Designing an antibody Fv against NADPH-dependent 7-cyano-7-deazaguanine reductase

The target is NADPH-dependent 7-cyano-7-deazaguanine reductase from Planctomycetota: MEKSKLSDSNHFRELLEVFENPSPTRNFTIQHHCPEFTSVCPKTGQPDYGTIIFTYVPDELCVELKSLKMYLQRFRNEGIFYEAVTNRIMDDFLAVVKPRQATVESRWTPRGGLNSNIIVQYPDVPLG

The starting Fv, with its heavy (H:) and light (L:) chains each numbered sequentially: VH: QVQLVQSGAEVKKPGASVKVSCKASGYTFTMYYLHWVRQAPGQGLEWMGRIFPNSGRTKYAPRLQDRVTMTRDTSTSTVYMELSSLRSEDTAVYYCARLDTVKPNYWGQGTTVTVSS VL: DVVMTQSPLSLPVTLGQPASISCKSSQSLIKYGRFNLLNWFQQRPGQSPRRLIYEGSNRDSGVPDRFSGSGSGTDFTLKISRVEAEDVGVYYCMQDLQLPYTFGQGTRLEIK

Here is the predicted structure of the unmutated complex.
Amino acid sequence: MEKSKLSDSNHFRELLEVFENPSPTRNFTIQHHCPEFTSVCPKTGQPDYGTIIFTYVPDELCVELKSLKMYLQRFRNEGIFYEAVTNRIMDDFLAVVKPRQATVESRWTPRGGLNSNIIVQYPDVPLG
Amino acid sequence: QVQLVQSGAEVKKPGASVKVSCKASGYTFTMYYLHWVRQAPGQGLEWMGRIFPNSGRTKYAPRLQDRVTMTRDTSTSTVYMELSSLRSEDTAVYYCARLDTVKPNYWGQGTTVTVSS
Amino acid sequence: DVVMTQSPLSLPVTLGQPASISCKSSQSLIKYGRFNLLNWFQQRPGQSPRRLIYEGSNRDSGVPDRFSGSGSGTDFTLKISRVEAEDVGVYYCMQDLQLPYTFGQGTRLEIK
């Protein structure tokens, strides 16, 4: 198996398409709710179900929605923890869309009476 | 298969203008920046500017912004670069390119522009 | 403007031996605290440039694995593990962190 297919930076981000921000002199917020997300639990091999929420202020580019749907669907067979997939999605989004600021949040269906919510932000929350 | 096909070589006198075309195929023309990069004989590469074909919005290298104009025709999927007030120093091969920070890059074949008296 | 400085400018190499090219930028190329916006291009004689490496270390599709990129911030290296005859040409680093995009001076690789 090629090493590049196992890296944290996988080729799925090549699926993301963009279009030019129509109003670049105004800061406005775009939010996309993507409720049909699924990946595979690396511990159990069972599907995990969730919602991915993108919130961002575009700079020059906005994400194209059909491509976003296709991008997210590629994770359906990916064995990856909630924390890892949410961070990977943020990294891919930043690399392609290049927003002024962004948040990627994942909300997962309950397991064992627990709900999980992972939130990744740019700029990072300051520590200290 | 993404292709960028440029117009043919040009010979110009100082003070004239040149307009080079770049026809794109094999992808959604309006969704990617097209860039122009030139290379004087025996020299390195110089970025000249870019255009976003959907809006026609441009950004130019500051050294050239007084003399360069980039336009597009979305009906023919073609970008144009016009350089005015030509000098002998503008003798170069001019490339159009689809440059992206993470997605594949594609380059035209280059257009030789010669400026001589 | 971000200044990109390459060394060496001329690199004669024996076939089958390794080659190494350095590129230094006048400022850090890190965006979002994560991505080094540094590219390596190859230009074979008589051809258009071709990107080999993006984001400092990622090989483009179809680029042989003998090419590798490393480094971070301001200091970057392109390595060829075993030089082949087809590797003859000029190699350029380029930053795409900010406009105008800028290239190094180029490194001419030749077989001696």

Nothing here is measured; every structure and outcome is a computed prediction.

Problem: Hypothetically, would L:D60→A make this Fv worse at binding the target or better?

Solution: Neither, according to the prediction, so the starting design remains the baseline. This CDR-L2 position has no steady target contact as aspartate or alanine, which may be why its charge matters little. Elsewhere H:V102 gains packing against target E14, A95 and V96, without evident benefit.

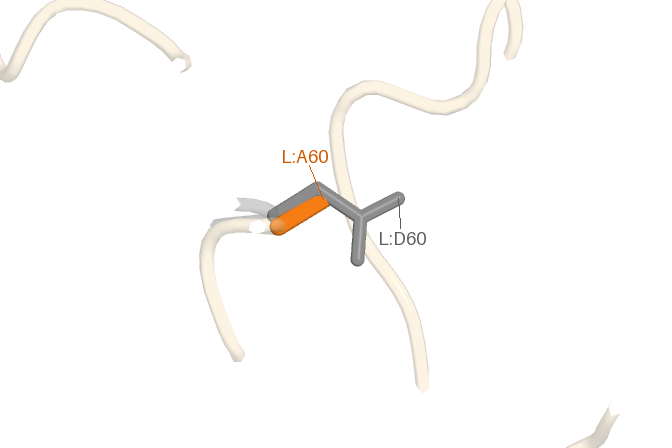
L:D60→A, with no target residue near enough to draw; close-ups show old side chains in gray, new ones in orange and target residues in blue. These views use one predicted model apiece and draw its polar contacts as dashes; the text follows the consensus of the predictions, so the two can differ.

Problem: Could H:N54→S/H:V102→I boost predicted affinity?

Solution: Yes, modelled binding improves, and this variant becomes the baseline. In CDR-H3, isoleucine keeps the valine's packing against target R13 and also reaches V96, plausibly through its extra carbon. Position H:54 in CDR-H2 has no lasting contact either way, though nearby H:R57 gains a hydrogen bond to the target's N21 backbone. Neither substitution can be credited alone.

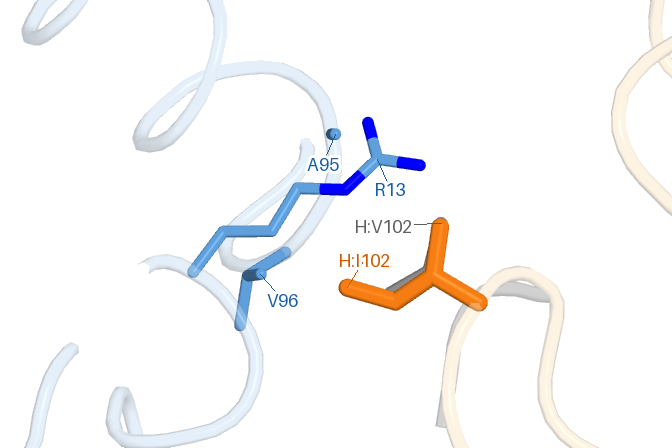
H:V102→I with target R13, A95 and V96.

Problem: Determine whether computed binding rises after H:Y106→F/L:S61→P.

Solution: No, it stays about flat, and the baseline stands. Neither H:106 in CDR-H3 nor L:61 in CDR-L2 engages the target steadily, before or after, so the lost hydroxyls seem to have no role at the interface.

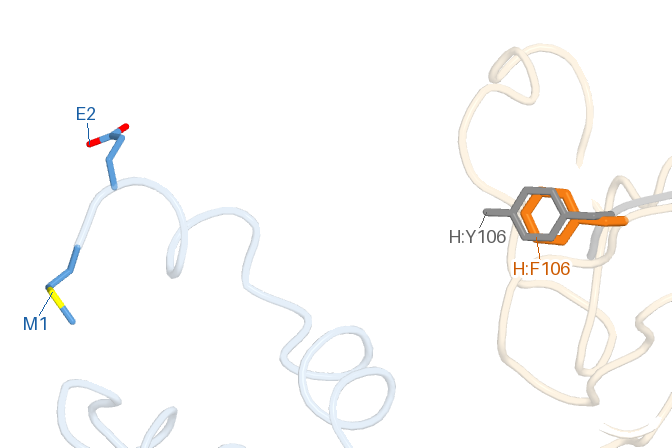
H:Y106→F with target M1 and E2.

Problem: Hypothetically, would H:R50→K/H:F52→T leave the Fv worse at binding the target or better?

Solution: Worse in the prediction, so the pair is dropped. In CDR-H2, lysine preserves the arginine's salt bridge to target E60, and threonine still lies against target E20, but H:R57 loses its bond to the target's N21 backbone. The smaller side chains may support this loop's fit less well.

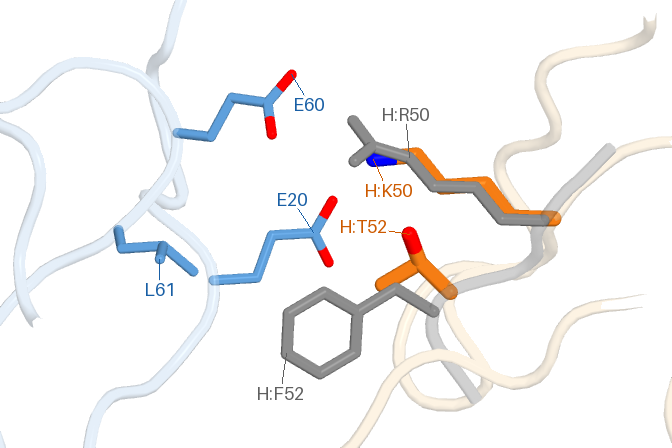
H:R50→K/H:F52→T with target E20, E60 and L61.

Problem: Could H:Y33→D strengthen modelled binding?

Solution: Yes, it is predicted to, and it joins the baseline. The CDR-H1 tyrosine only grazes target E60 and L61, and aspartate makes no steady contact. The gains appear in CDR-H2: H:F52 packs against target E60, while H:S54 and the H:S55 backbone hydrogen-bond to target E20. Removing the bulky ring perhaps lets that loop settle closer.

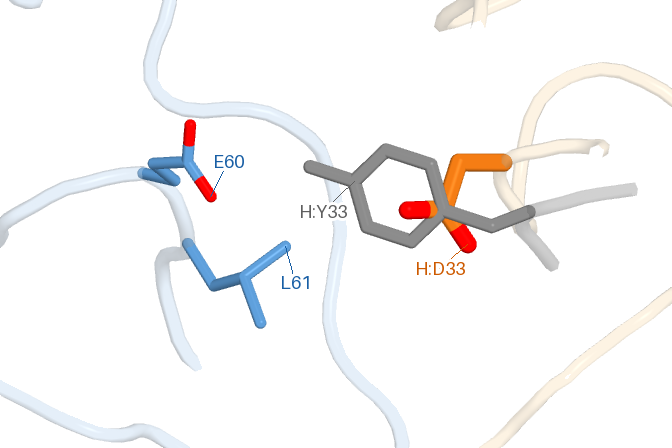
H:Y33→D with target E60 and L61.

Problem: Determine whether predicted binding rises after H:M31→K/H:L34→I.

Solution: No, it stays roughly level, and neither CDR-H1 substitution is kept. Position H:31 trades packing against target E64 for packing and a salt bridge with E17, while H:34 remains out of contact. However, H:Y32 and H:K103 lose their bonds to that same E17, and H:I102 leaves target V96. The new lysine seems to displace existing partners.

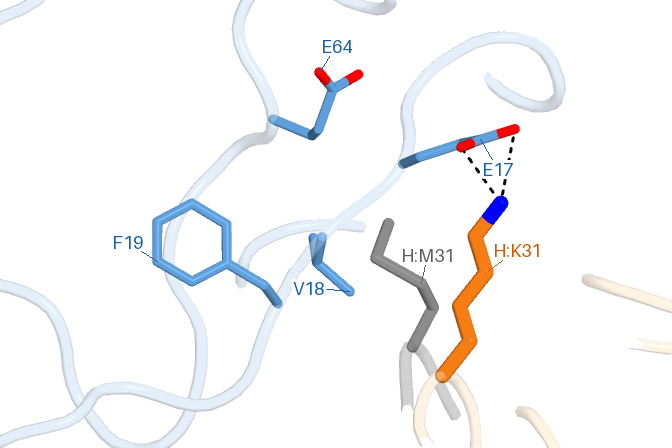
H:M31→K with target E17, V18, F19 and E64.

Problem: Would H:I102→Y/L:Y32→M be expected to help or hurt binding?

Solution: The prediction is far worse, and the baseline holds. In CDR-L1, methionine keeps the tyrosine's contacts with target L94 and Y122 but loses the K98 packing and the hydrogen bond to the P99 backbone. H:T101 also lets go of target K98, and H:K59 of target E60. The new H:Y102 adds a hydrogen bond to target R13 and packing against E14 and A95, so local gains can accompany a poorer design. Either substitution could be responsible.

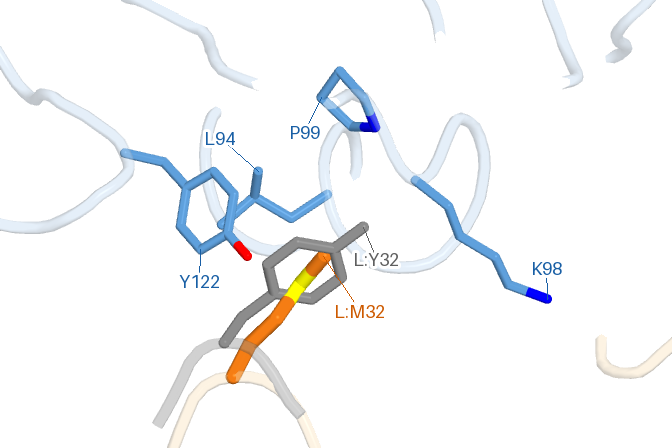
L:Y32→M with target L94, K98, P99 and Y122.

Problem: Could H:I102→R/L:Y54→Q boost computed affinity?

Solution: No, predicted binding weakens, and both are discarded. Arginine keeps the isoleucine's contact with target V96 but not R13, possibly because like charges repel. In the framework, glutamine loses the tyrosine's faint touch on target R13 and E14. The H:K59 salt bridge to target E60 and the L:F35 contact with target A95 also disappear.

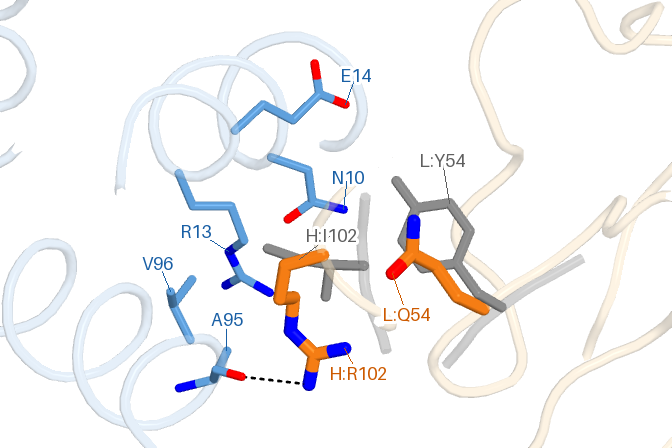
H:I102→R/L:Y54→Q with target N10, R13, E14, A95 and V96.

Problem: Determine whether modelled binding rises after H:R57→S/L:Y54→E.

Solution: No, it falls steeply, leaving the baseline unchanged. H:R57 forms a salt bridge with target E20, hydrogen-bonds to the N21 and P22 backbone and rests against P24, whereas the short serine only brushes E20. Glutamate at L:54 finds no steady partner, and H:K59 again loses target E60. Losing the arginine's reach and charge is a likely cause, though it is not tested alone.

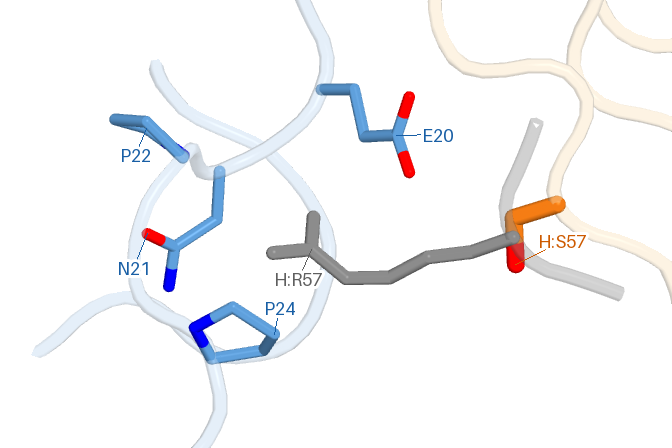
H:R57→S with target E20, N21, P22 and P24.

Problem: Hypothetically, would H:R50→S/L:R34→G make this Fv worse at holding the target or better?

Solution: Far worse by prediction, and the variant is set aside. In the baseline, H:R50 pairs with target E60, while L:R34 in CDR-L1 packs and forms a salt bridge with target D91. Neither replacement carries a charge, which may explain the drop, but the variant cannot be placed reliably on the target, so its contacts are unknown.

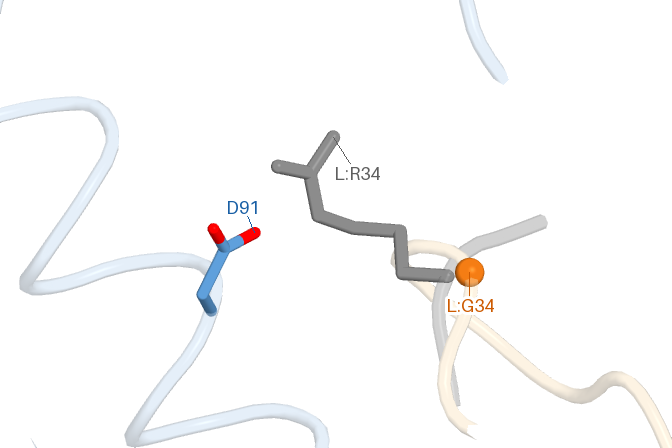
L:R34→G with target D91, the variant overlaid on the baseline's pose.

Problem: Could H:R50→K/H:F52→V increase predicted affinity?

Solution: No, it is expected to cut binding sharply, so the baseline stays. Lysine again holds target E60, but valine touches only target E20 where phenylalanine spans E20, E60 and L61. Hydrogen bonds from H:Y32 to target E17 and from the H:S55 backbone to target E20 vanish too. The broad ring appears valuable, although both variants with H:K50 also lack it, so lysine may share the blame.

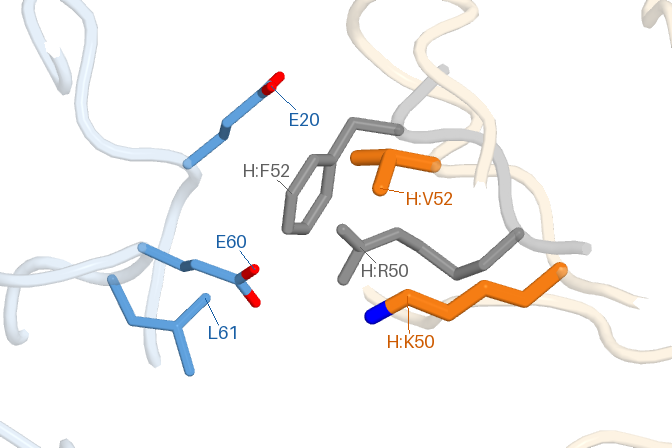
H:R50→K/H:F52→V with target E20, E60 and L61.

Problem: Determine whether computed binding rises after H:F52→V/H:R57→N.

Solution: No, it falls a long way, and the pair is rejected. The substitutions remove the ring covering target E20, E60 and L61 and the positive charge paired with E20. No dependable model of the complex emerges, so a weakened CDR-H2 grip is only an inference from the old contacts.

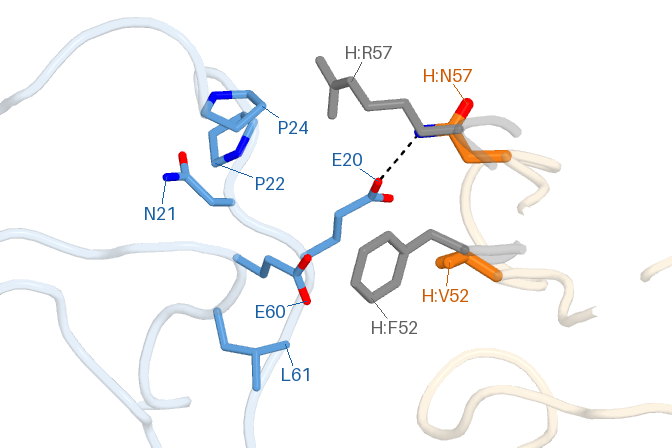
H:F52→V/H:R57→N with target E20, N21, P22, P24, E60 and L61.

Problem: Would H:K103→Y/L:F35→Y leave the Fv worse at binding the target or better?

Solution: Much worse as modelled, and neither is carried forward. H:K103 in CDR-H3 lies against target E14, hydrogen-bonds to the L16 backbone and forms a salt bridge with E17. L:F35 in CDR-L1 covers target D91, L94 and A95. Tyrosine removes the charge at the first site and brings a hydroxyl to a largely nonpolar contact at the second. Either might hurt, but the variant's placement is too uncertain to tell.

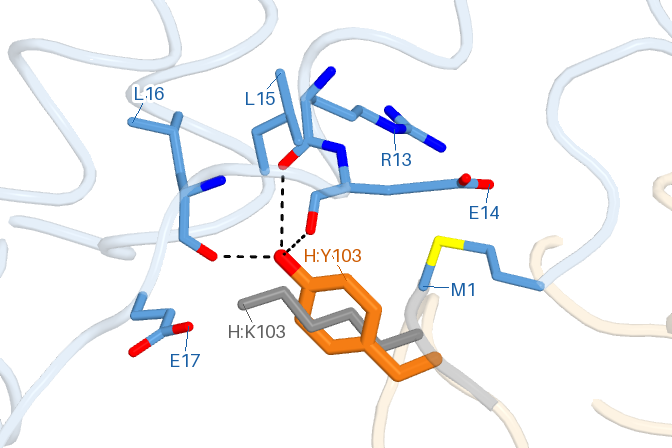
H:K103→Y with target R13, E14, L15, L16 and E17.

Problem: Could H:D33→Q/L:K31→E boost predicted binding?

Solution: Yes, computed binding improves, and this variant becomes the baseline. The CDR-L1 lysine has no steady partner, whereas glutamate forms a salt bridge with target K98. H:I102 also gains packing against target A95. The charge reversal is an appealing explanation, but H:Q33, though still without steady contact, may help by removing a negative charge near target E60.

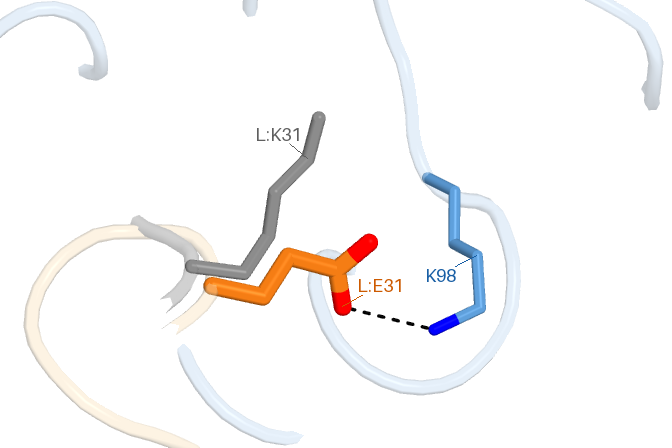
L:K31→E with target K98.

Problem: Determine whether predicted binding rises after H:S54→N/L:F35→D.

Solution: No, it drops greatly, and the baseline is retained. Asparagine loses the serine's hydrogen bond to target E20. Aspartate gives up the ring's packing against target D91, L94 and A95 for a salt bridge with R13, and L:Y32 loses its hydrogen bonds to the target's K98 and P99 backbone. A charge pair is probably a poor exchange for that packing, though both substitutions may contribute.

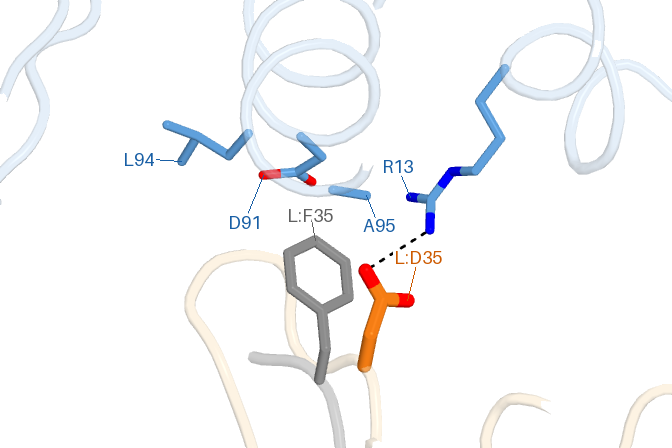
L:F35→D with target R13, D91, L94 and A95.

The best design overall carries H:Y33→Q/H:N54→S/H:V102→I/L:K31→E. It is predicted to bind far better than the start, and its interface is modelled with confidence.

Its sequence: VH: QVQLVQSGAEVKKPGASVKVSCKASGYTFTMYQLHWVRQAPGQGLEWMGRIFPSSGRTKYAPRLQDRVTMTRDTSTSTVYMELSSLRSEDTAVYYCARLDTIKPNYWGQGTTVTVSS VL: DVVMTQSPLSLPVTLGQPASISCKSSQSLIEYGRFNLLNWFQQRPGQSPRRLIYEGSNRDSGVPDRFSGSGSGTDFTLKISRVEAEDVGVYYCMQDLQLPYTFGQGTRLEIK

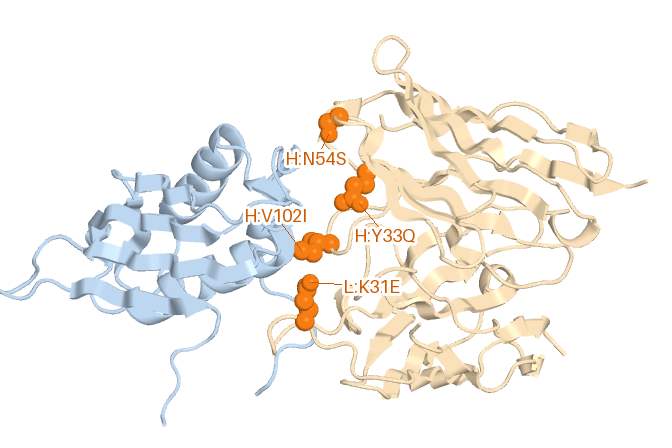
The final complex, with the target pale blue, the binder pale orange and side chains that differ from the start as orange spheres.

The predictions favor positive side chains facing the target's acidic residues: H:R50 and H:K59 at E60, H:R57 at E20, H:K103 at E17 and L:R34 at D91. Glutamates suit its basic residues, with L:E31 at K98 and L:E55 at R13. Serines at H:54 and H:55 add hydrogen bonds to target E20.

For packing, they favor aromatic rings at H:F52 over target E20, E60 and L61, at L:Y32 against target L94, K98 and Y122, and at L:F35 against target D91, L94 and A95. A medium aliphatic side chain such as isoleucine fits H:102 beside target R13, A95 and V96, and H:33 does better with a polar residue smaller than tyrosine.

The predictions argue against shortening the interface arginines, replacing those rings or H:K103, and putting tyrosine or arginine at H:102. Another lysine at the already engaged target E17 brings no evident gain. Most of these preferences come from paired substitutions, so each residue's share remains uncertain.